# Binding an exposed backbone edge on a TlpA family reductase

A site that mixes hydrophobic side chains, acidic groups and exposed backbone poses a chemical dilemma. Covering the nonpolar surface is favorable, but polar groups buried along with it lose their water and need new partners. Such was the site offered to a 74-residue minibinder by a TlpA family protein disulfide reductase from Limisphaerales. All the structures here, and the binding outcomes judged from them, were computed rather than measured.

Target sequence: MNMLCLESKSSRRRALQSLLASALGIVASSSLTLAGSVKAGDTFPELGGFGLEGTQPDLKGKVVLLDFWASWCAPCKKSFPVMKELEAKFGSRGFLVLAVSVDEQQSAMQSFLKKDPPTFAILRDAKGRLAEAVGVEKMPTSFLIGADGKISAIHSGFDGEPTRKKYLAEIESTLKSAGK

Starting binder: VKEIKEFKKKFDPDTSFKERRKFAKRNGLEDLSEKERMKLFKKYIKKEFKKFYKKYGDSEEDKEIAKEFFKKLR

This is the structural model for those sequences.
């Protein structure tokens, strides 16, 4: 069977996946979150349960841009300078960047970082557990998280200046909403 | 044009996360290195894209998209 599925199979497949996700959502009653099921307004999961590696900064009361990336991700290279700029611009107002790599090998991640040393915090989700839990489909994907822990914006991909302008406006708005 | 762009968007080896993990799990590749899994994924997507392009591709824009995408699948 082709990975892309024939058009008729694709239509039934989407319908079945929607029904299964709804049924699983009804059954899930504890701390476990259904994969691929977060949106703006949702609470971002607590990070402590996912086996993240690295030094986690204190996130209490912060507005956080949490960015998923990988060393194999060509467009992720373009987003790093912008994330440095954002942290420099907004950091004194309680904003920070938290870049979460999905690299299985720390050496692959570190080789990437040598070329553009970050000013922001780096964690590694080596098993992809956090990325899966919040429904990351492609890299880069970022979540703007308000001081209340709720997602205020989600970005999939990085399109250069248009994405940079969106970050600037959304971070400003999210900081103001938090009284910052 | 829409079909070719959607294929590339979903399966681009430079960005795909979910579909690469599904491919690895479906084919029992979890014990391989990330580099080897990527190599196998590119090989598989190259074969599938050739079939998909035969069915859905025919415009000059499709030809240019395919040319770029095949470079990524090398």
């Amino acid at each position: 069977m082709n990975m892309l599925c024939l058009e008729s199979k694709s239509s039934r497949r989407r319908a079945l996946q929607s029904l299964l996700a709804s049924a699983l959502g009804i059954v899930a009653s504890s701390s476990l979150t259904l994969a691929g099921s977060v949106k703006a307004g949702d609470t971002f999961p607590e990070l402590g349960g996912f086996g993240l590696e690295g030094t986690q900064p204190d996130l209490k009361g912060k507005v956080v841009l949490l960015d998923f990336w990988a060393s194999w991700c060509a467009p992720c290279k373009k987003s790093f300078p912008v994330m440095k700029e954002l942290e420099a611009k907004f950091g004194s107002r309680g904003f920070l960047v938290l870049a979460v790599s999905v690299d299985e090998q720390q050496s692959a991640m570190q080789s990437f970082l040598k070329k553009d040393p970050p000013t922001f915090a780096i964690l590694r989700d080596a098993k992809g557990r956090l990325a899966e839990a919040v429904g990351v489909e492609k890299m880069p994907t970022s979540f703007l998280i308000g001081a209340d822990g709720k997602i205020s914006a989600i970005h999939s991909g990085f399109d250069g200046e248009p994405t940079r302008k969106k970050y600037l406006a959304e971070i400003e708005s999210t900081l103001k909403s938090a009284g910052k | 044009v829409k079909e070719i762009k959607e294929f590339k968007k979903k399966f681009d080896p430079d960005t795909s996360f979910k579909e690469r993990r599904k491919f690895a799990k479906r084919n029992g590749l979890e014990d391989l290195s990330e580099k080897e899994r990527m190599k196998l994924f590119k090989k598989y997507i190259k074969k599938e894209f050739k079939k998909f392009y035969k069915k859905y591709g025919d415009s000059e824009e499709d030809k240019e998209i395919a040319k770029e995408f095949f470079k990524k699948l090398r």

In the starting model, binder F17 lay against target W72, V102, A131, V136 and M139. The binder's backbone hydrogen-bonded to the target's, joining T15 to target M139, and F17 and K18 to target E137. Each mutant was made from the best binder so far, the working design, and compared with it.

## The binder's periphery

K2S made predicted binding stronger and was carried forward. Neither lysine nor serine at this loop position kept steady contact with the target, so although the pose shifted, the contacts did not explain the gain.

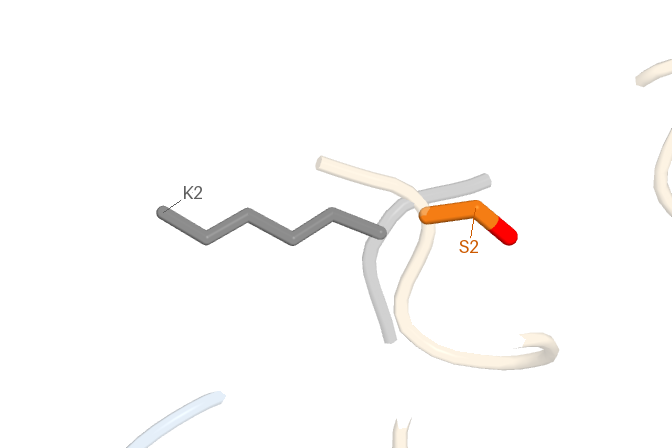
K2S with the old binder laid onto the new pose, the old side chain gray and the new orange; target residues, blue in close-ups, are too distant to appear. Each close-up shows one of several predicted models, with close polar atoms joined by dashes; only those that persist from model to model count as bonds in the text.

Y56E, in helix 3, left predicted binding about the same and was not kept. Trading an aromatic ring for a carboxylate was a large chemical change, but neither group engaged the target consistently.

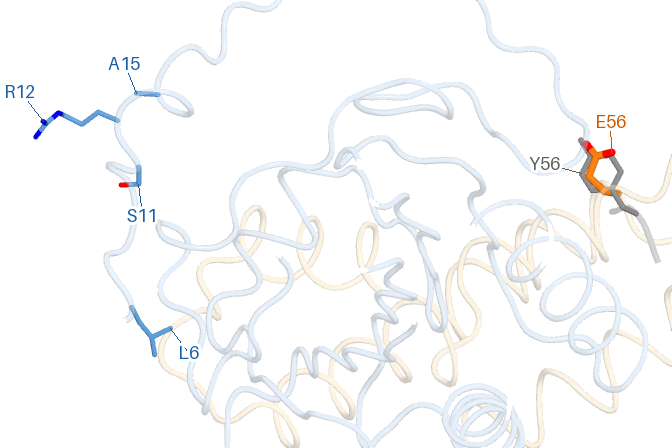
Y56E with target L6, S11, R12 and A15.

With R26F, in helix 2, predicted binding was essentially unchanged. The arginine had grazed target S22, whereas the phenylalanine rested on target L6, R14 and A15 in a shifted pose. New contact alone brought no advantage, and the binder kept R26.

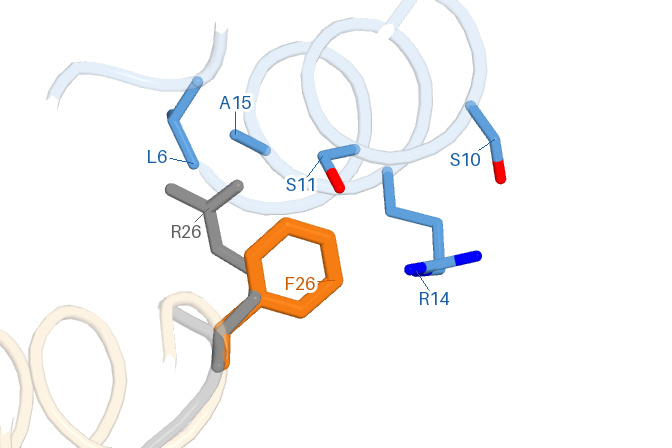
R26F with target L6, S10, S11, R14 and A15, the old binder laid onto the new pose.

## The binder's loop and its flanking helices

Predicted binding became far weaker with D14I. The loop aspartate had sat against target A74, while the isoleucine only brushed target W72, C73, A74 and P75 as the pose moved. A β-branched hydrophobic residue may have suited the loop's shape less well than aspartate, which is common in turns. The edit was dropped.

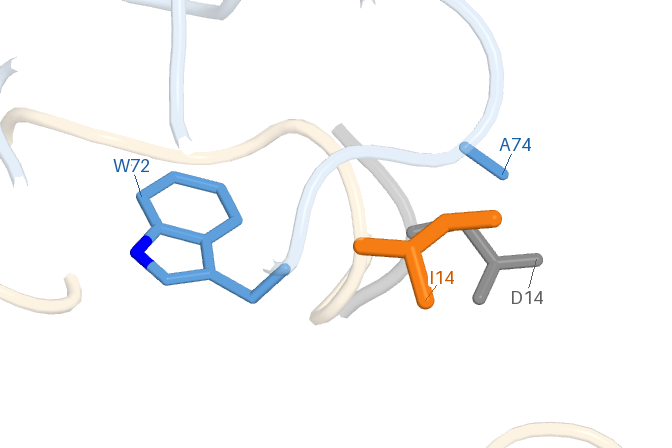
D14I with target W72 and A74, the old binder laid onto the new pose.

K22L, in helix 2, made no appreciable difference to predicted binding and was set aside. Neither the lysine nor the leucine had a lasting partner on the target.

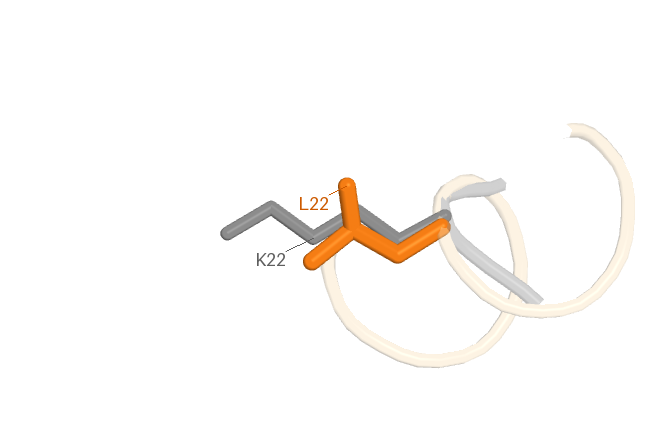
K22L, the old binder laid onto the new pose, with no target residue near enough to draw.

K22I also left predicted binding level, so the lysine stayed. Isoleucine found no steady contact either, suggesting that charge and branching mattered little here.

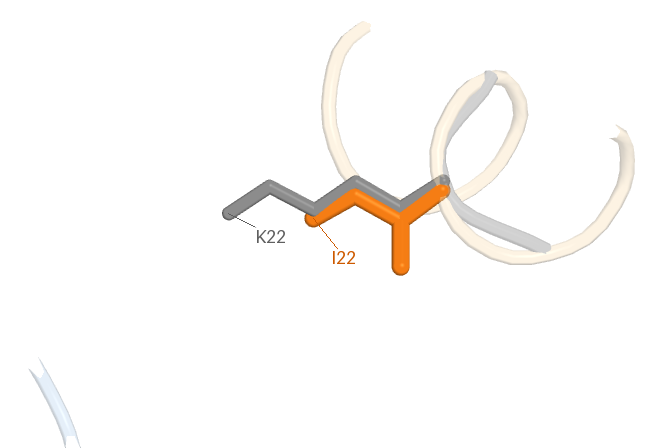
K22I, the old binder laid onto the new pose, with no target residue in drawing range.

The mutant combining F11P and D14E had far weaker predicted binding and was discarded. Before the edits, binder F11 in helix 1 had no persistent target contact and D14 lay on target A74. Afterwards, the binder could not be placed reliably. Proline lacks a backbone NH and may have disrupted the helix, but this mutant could not separate the edits.

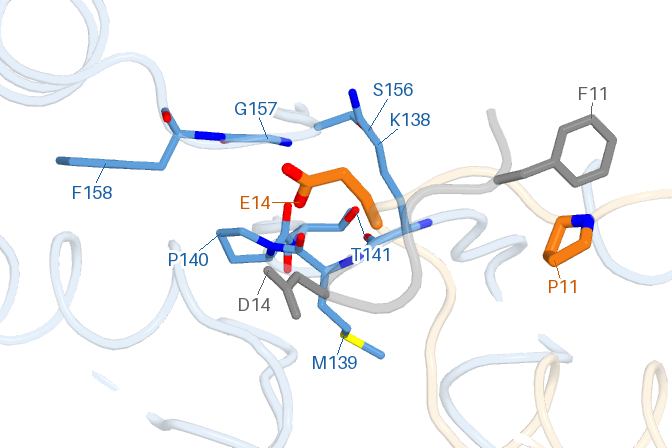
F11P and D14E laid onto the earlier design's pose, with target K138, M139, P140 and G157 among the residues drawn.

Together, T15Y and Y56W weakened predicted binding, and neither was kept. The loop tyrosine preserved threonine's contact with target P75 and its backbone bond to target M139, while adding packing against target K138 and M139. The tryptophan in helix 3 skimmed target L24, and binder D14 gained a backbone hydrogen bond to target A74. These additions did not explain the loss, although the larger rings may have pushed the binder into a less favorable pose.

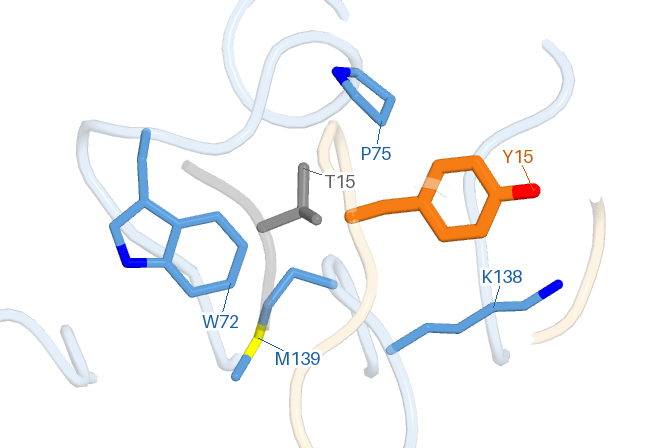
T15Y with target W72, P75, K138 and M139.

Pairing T15Q with F17W gave stronger predicted binding. The glutamine retained threonine's contact with target P75 and its backbone bond to target M139, and added a side-chain hydrogen bond to the M139 backbone. In helix 2, the tryptophan kept all of phenylalanine's partners and also reached target G128 and E132. Plausibly, the flexible amide satisfied an exposed backbone group while the larger ring covered the hydrophobic patch more fully. Neither edit could be credited alone, and both joined K2S in the working design.

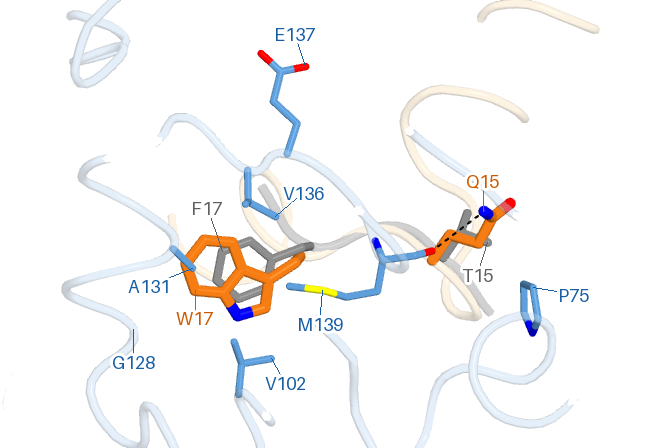
T15Q and F17W with target P75, V102, G128, A131, V136, E137 and M139.

K10E with D14E produced little change in predicted binding and was not adopted. Binder E14 settled against target A74, where the working design's aspartate now made only glancing contact. In helix 1, E10 brought a negative charge near target E137, whereas the lysine had lacked a steady partner. A small gain and a repulsion may have cancelled. The tolerance of D14E here also pointed to proline as the earlier problem, though the surrounding sequence differed.

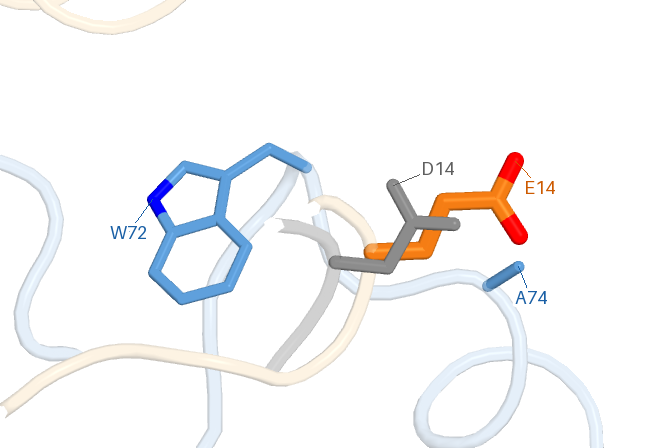
D14E with target W72 and A74.

## Helix 1 and the target's N-terminal region

Predicted binding held steady with E3L. The glutamate in helix 1 had made no regular contact, while the leucine leaned on target R12 and L16. As with R26F, added packing in this region brought no evident benefit, and the edit was left out.

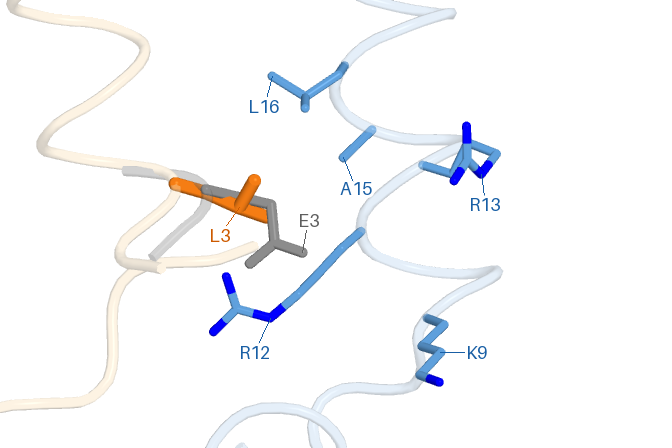
E3L with target K9, R12, R13, A15 and L16.

Combining E3L with R20K likewise left predicted binding about where it was. The leucine made the same contacts, and the lysine in helix 2 lay against target W72 as arginine had. Either long, positively charged side chain seemed able to cover that ring. The working design was unchanged.

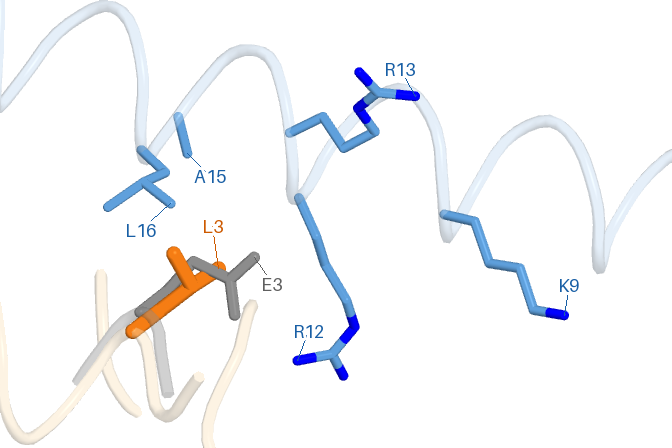
E3L in the double mutant, with target K9, R12, R13, A15 and L16.

## The loop along the target's backbone edge

Q15T, which restored the original residue, made predicted binding far weaker and was rejected. The binder took a different pose, in which threonine touched target K138 and lacked glutamine's contact with target P75 and its hydrogen bonds to target M139. This single edit isolated the value of Q15 in a binder carrying W17. Because threonine had held the backbone bond alongside F17, positions 15 and 17 probably depended on each other.

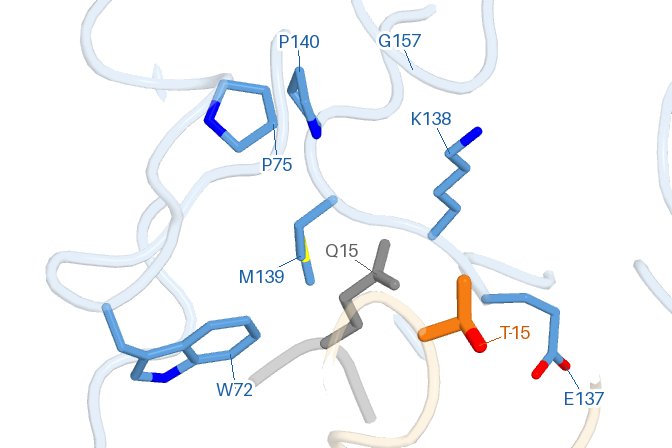
Q15T with target W72, P75, E137, K138, M139, P140 and G157.

For S16A, predicted binding was much weaker, and the serine stayed. It had only lightly touched target W72, E137 and K138, yet the alanine mutant adopted another pose, with position 16 grazing target L24 and G25. Such faint contacts hardly accounted for the loss. The serine hydroxyl may instead have shaped the loop or capped the start of helix 2.

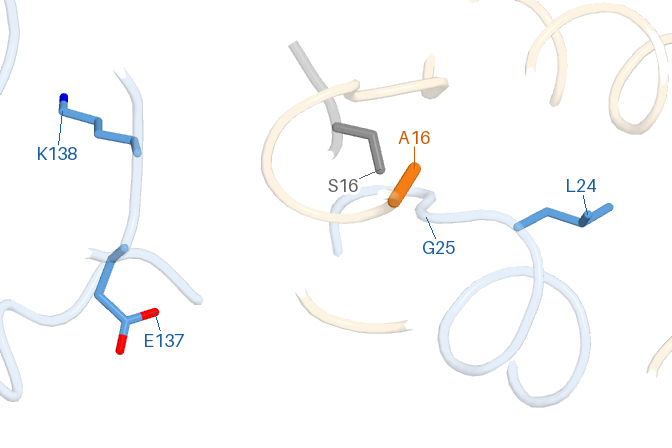
S16A with target L24, G25, E137 and K138.

K10M together with Q15T greatly weakened predicted binding and was not retained. Binder K10 had made no stable contact, whereas Q15 had bonded to target M139, and with both replaced no dependable pose emerged. Given the result of Q15T alone, losing glutamine was the likelier cause, although methionine may have contributed.

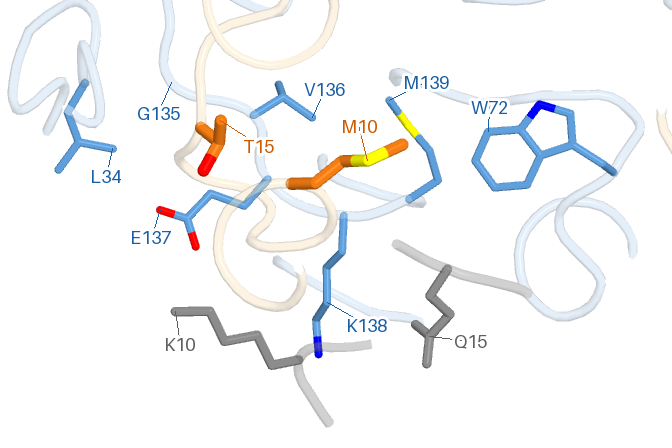
K10M and Q15T laid onto the earlier design's pose, with target residues including W72, V136, E137, K138 and M139.

## The whole interface

The best design carried K2S, T15Q and F17W. Its predicted binding was stronger than that of the starting binder, and its interface was modelled with confidence.

Final binder: VSEIKEFKKKFDPDQSWKERRKFAKRNGLEDLSEKERMKLFKKYIKKEFKKFYKKYGDSEEDKEIAKEFFKKLR

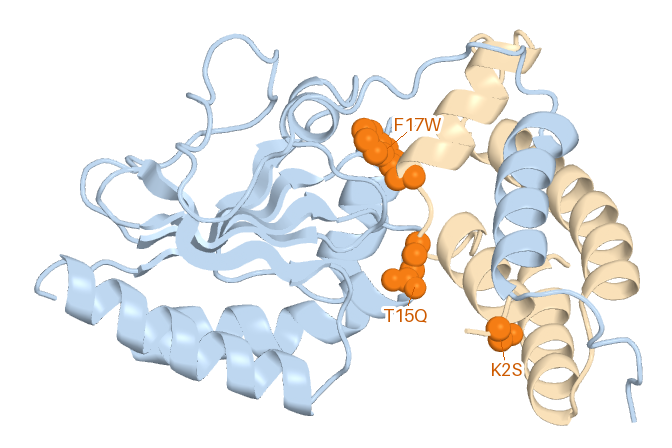
The final complex, with the target pale blue, the binder pale orange and the side chains that differ from the start as orange spheres.

The predictions favored an interface centered on binder positions 15 to 18. Glutamine at 15 hydrogen-bonded to the backbone of target M139, and serine at 16 probably supported the local shape. Tryptophan at 17, favored in company with that glutamine, covered the hydrophobic patch around target W72, V102 and V136. The backbones of binder W17 and K18 paired with target E137.

Around this center, binder R21 formed a salt bridge with target E132, and binder R37 formed one with target E104. Target W72 received a hydrogen bond from binder E34 and packing from M38 and position 20, where arginine or lysine served. Farther along helix 3, binder Y44 and E48 met target A23, and binder F52 met target L19. Of these supporting positions only 20 was varied, so the preferences of the rest remained untested.

The predictions argued against isoleucine at 14, alanine at 16 and threonine at 15 beside W17. On the less certain evidence of double mutants, they also disfavored proline at 11 and tyrosine at 15. Serine at 2 helped for no visible reason, while extra hydrophobic residues at 3, 22 or 26 offered no clear gain. Above all, the predictions favored a polar loop matched to the target's backbone, next to a large aromatic side chain on its hydrophobic patch.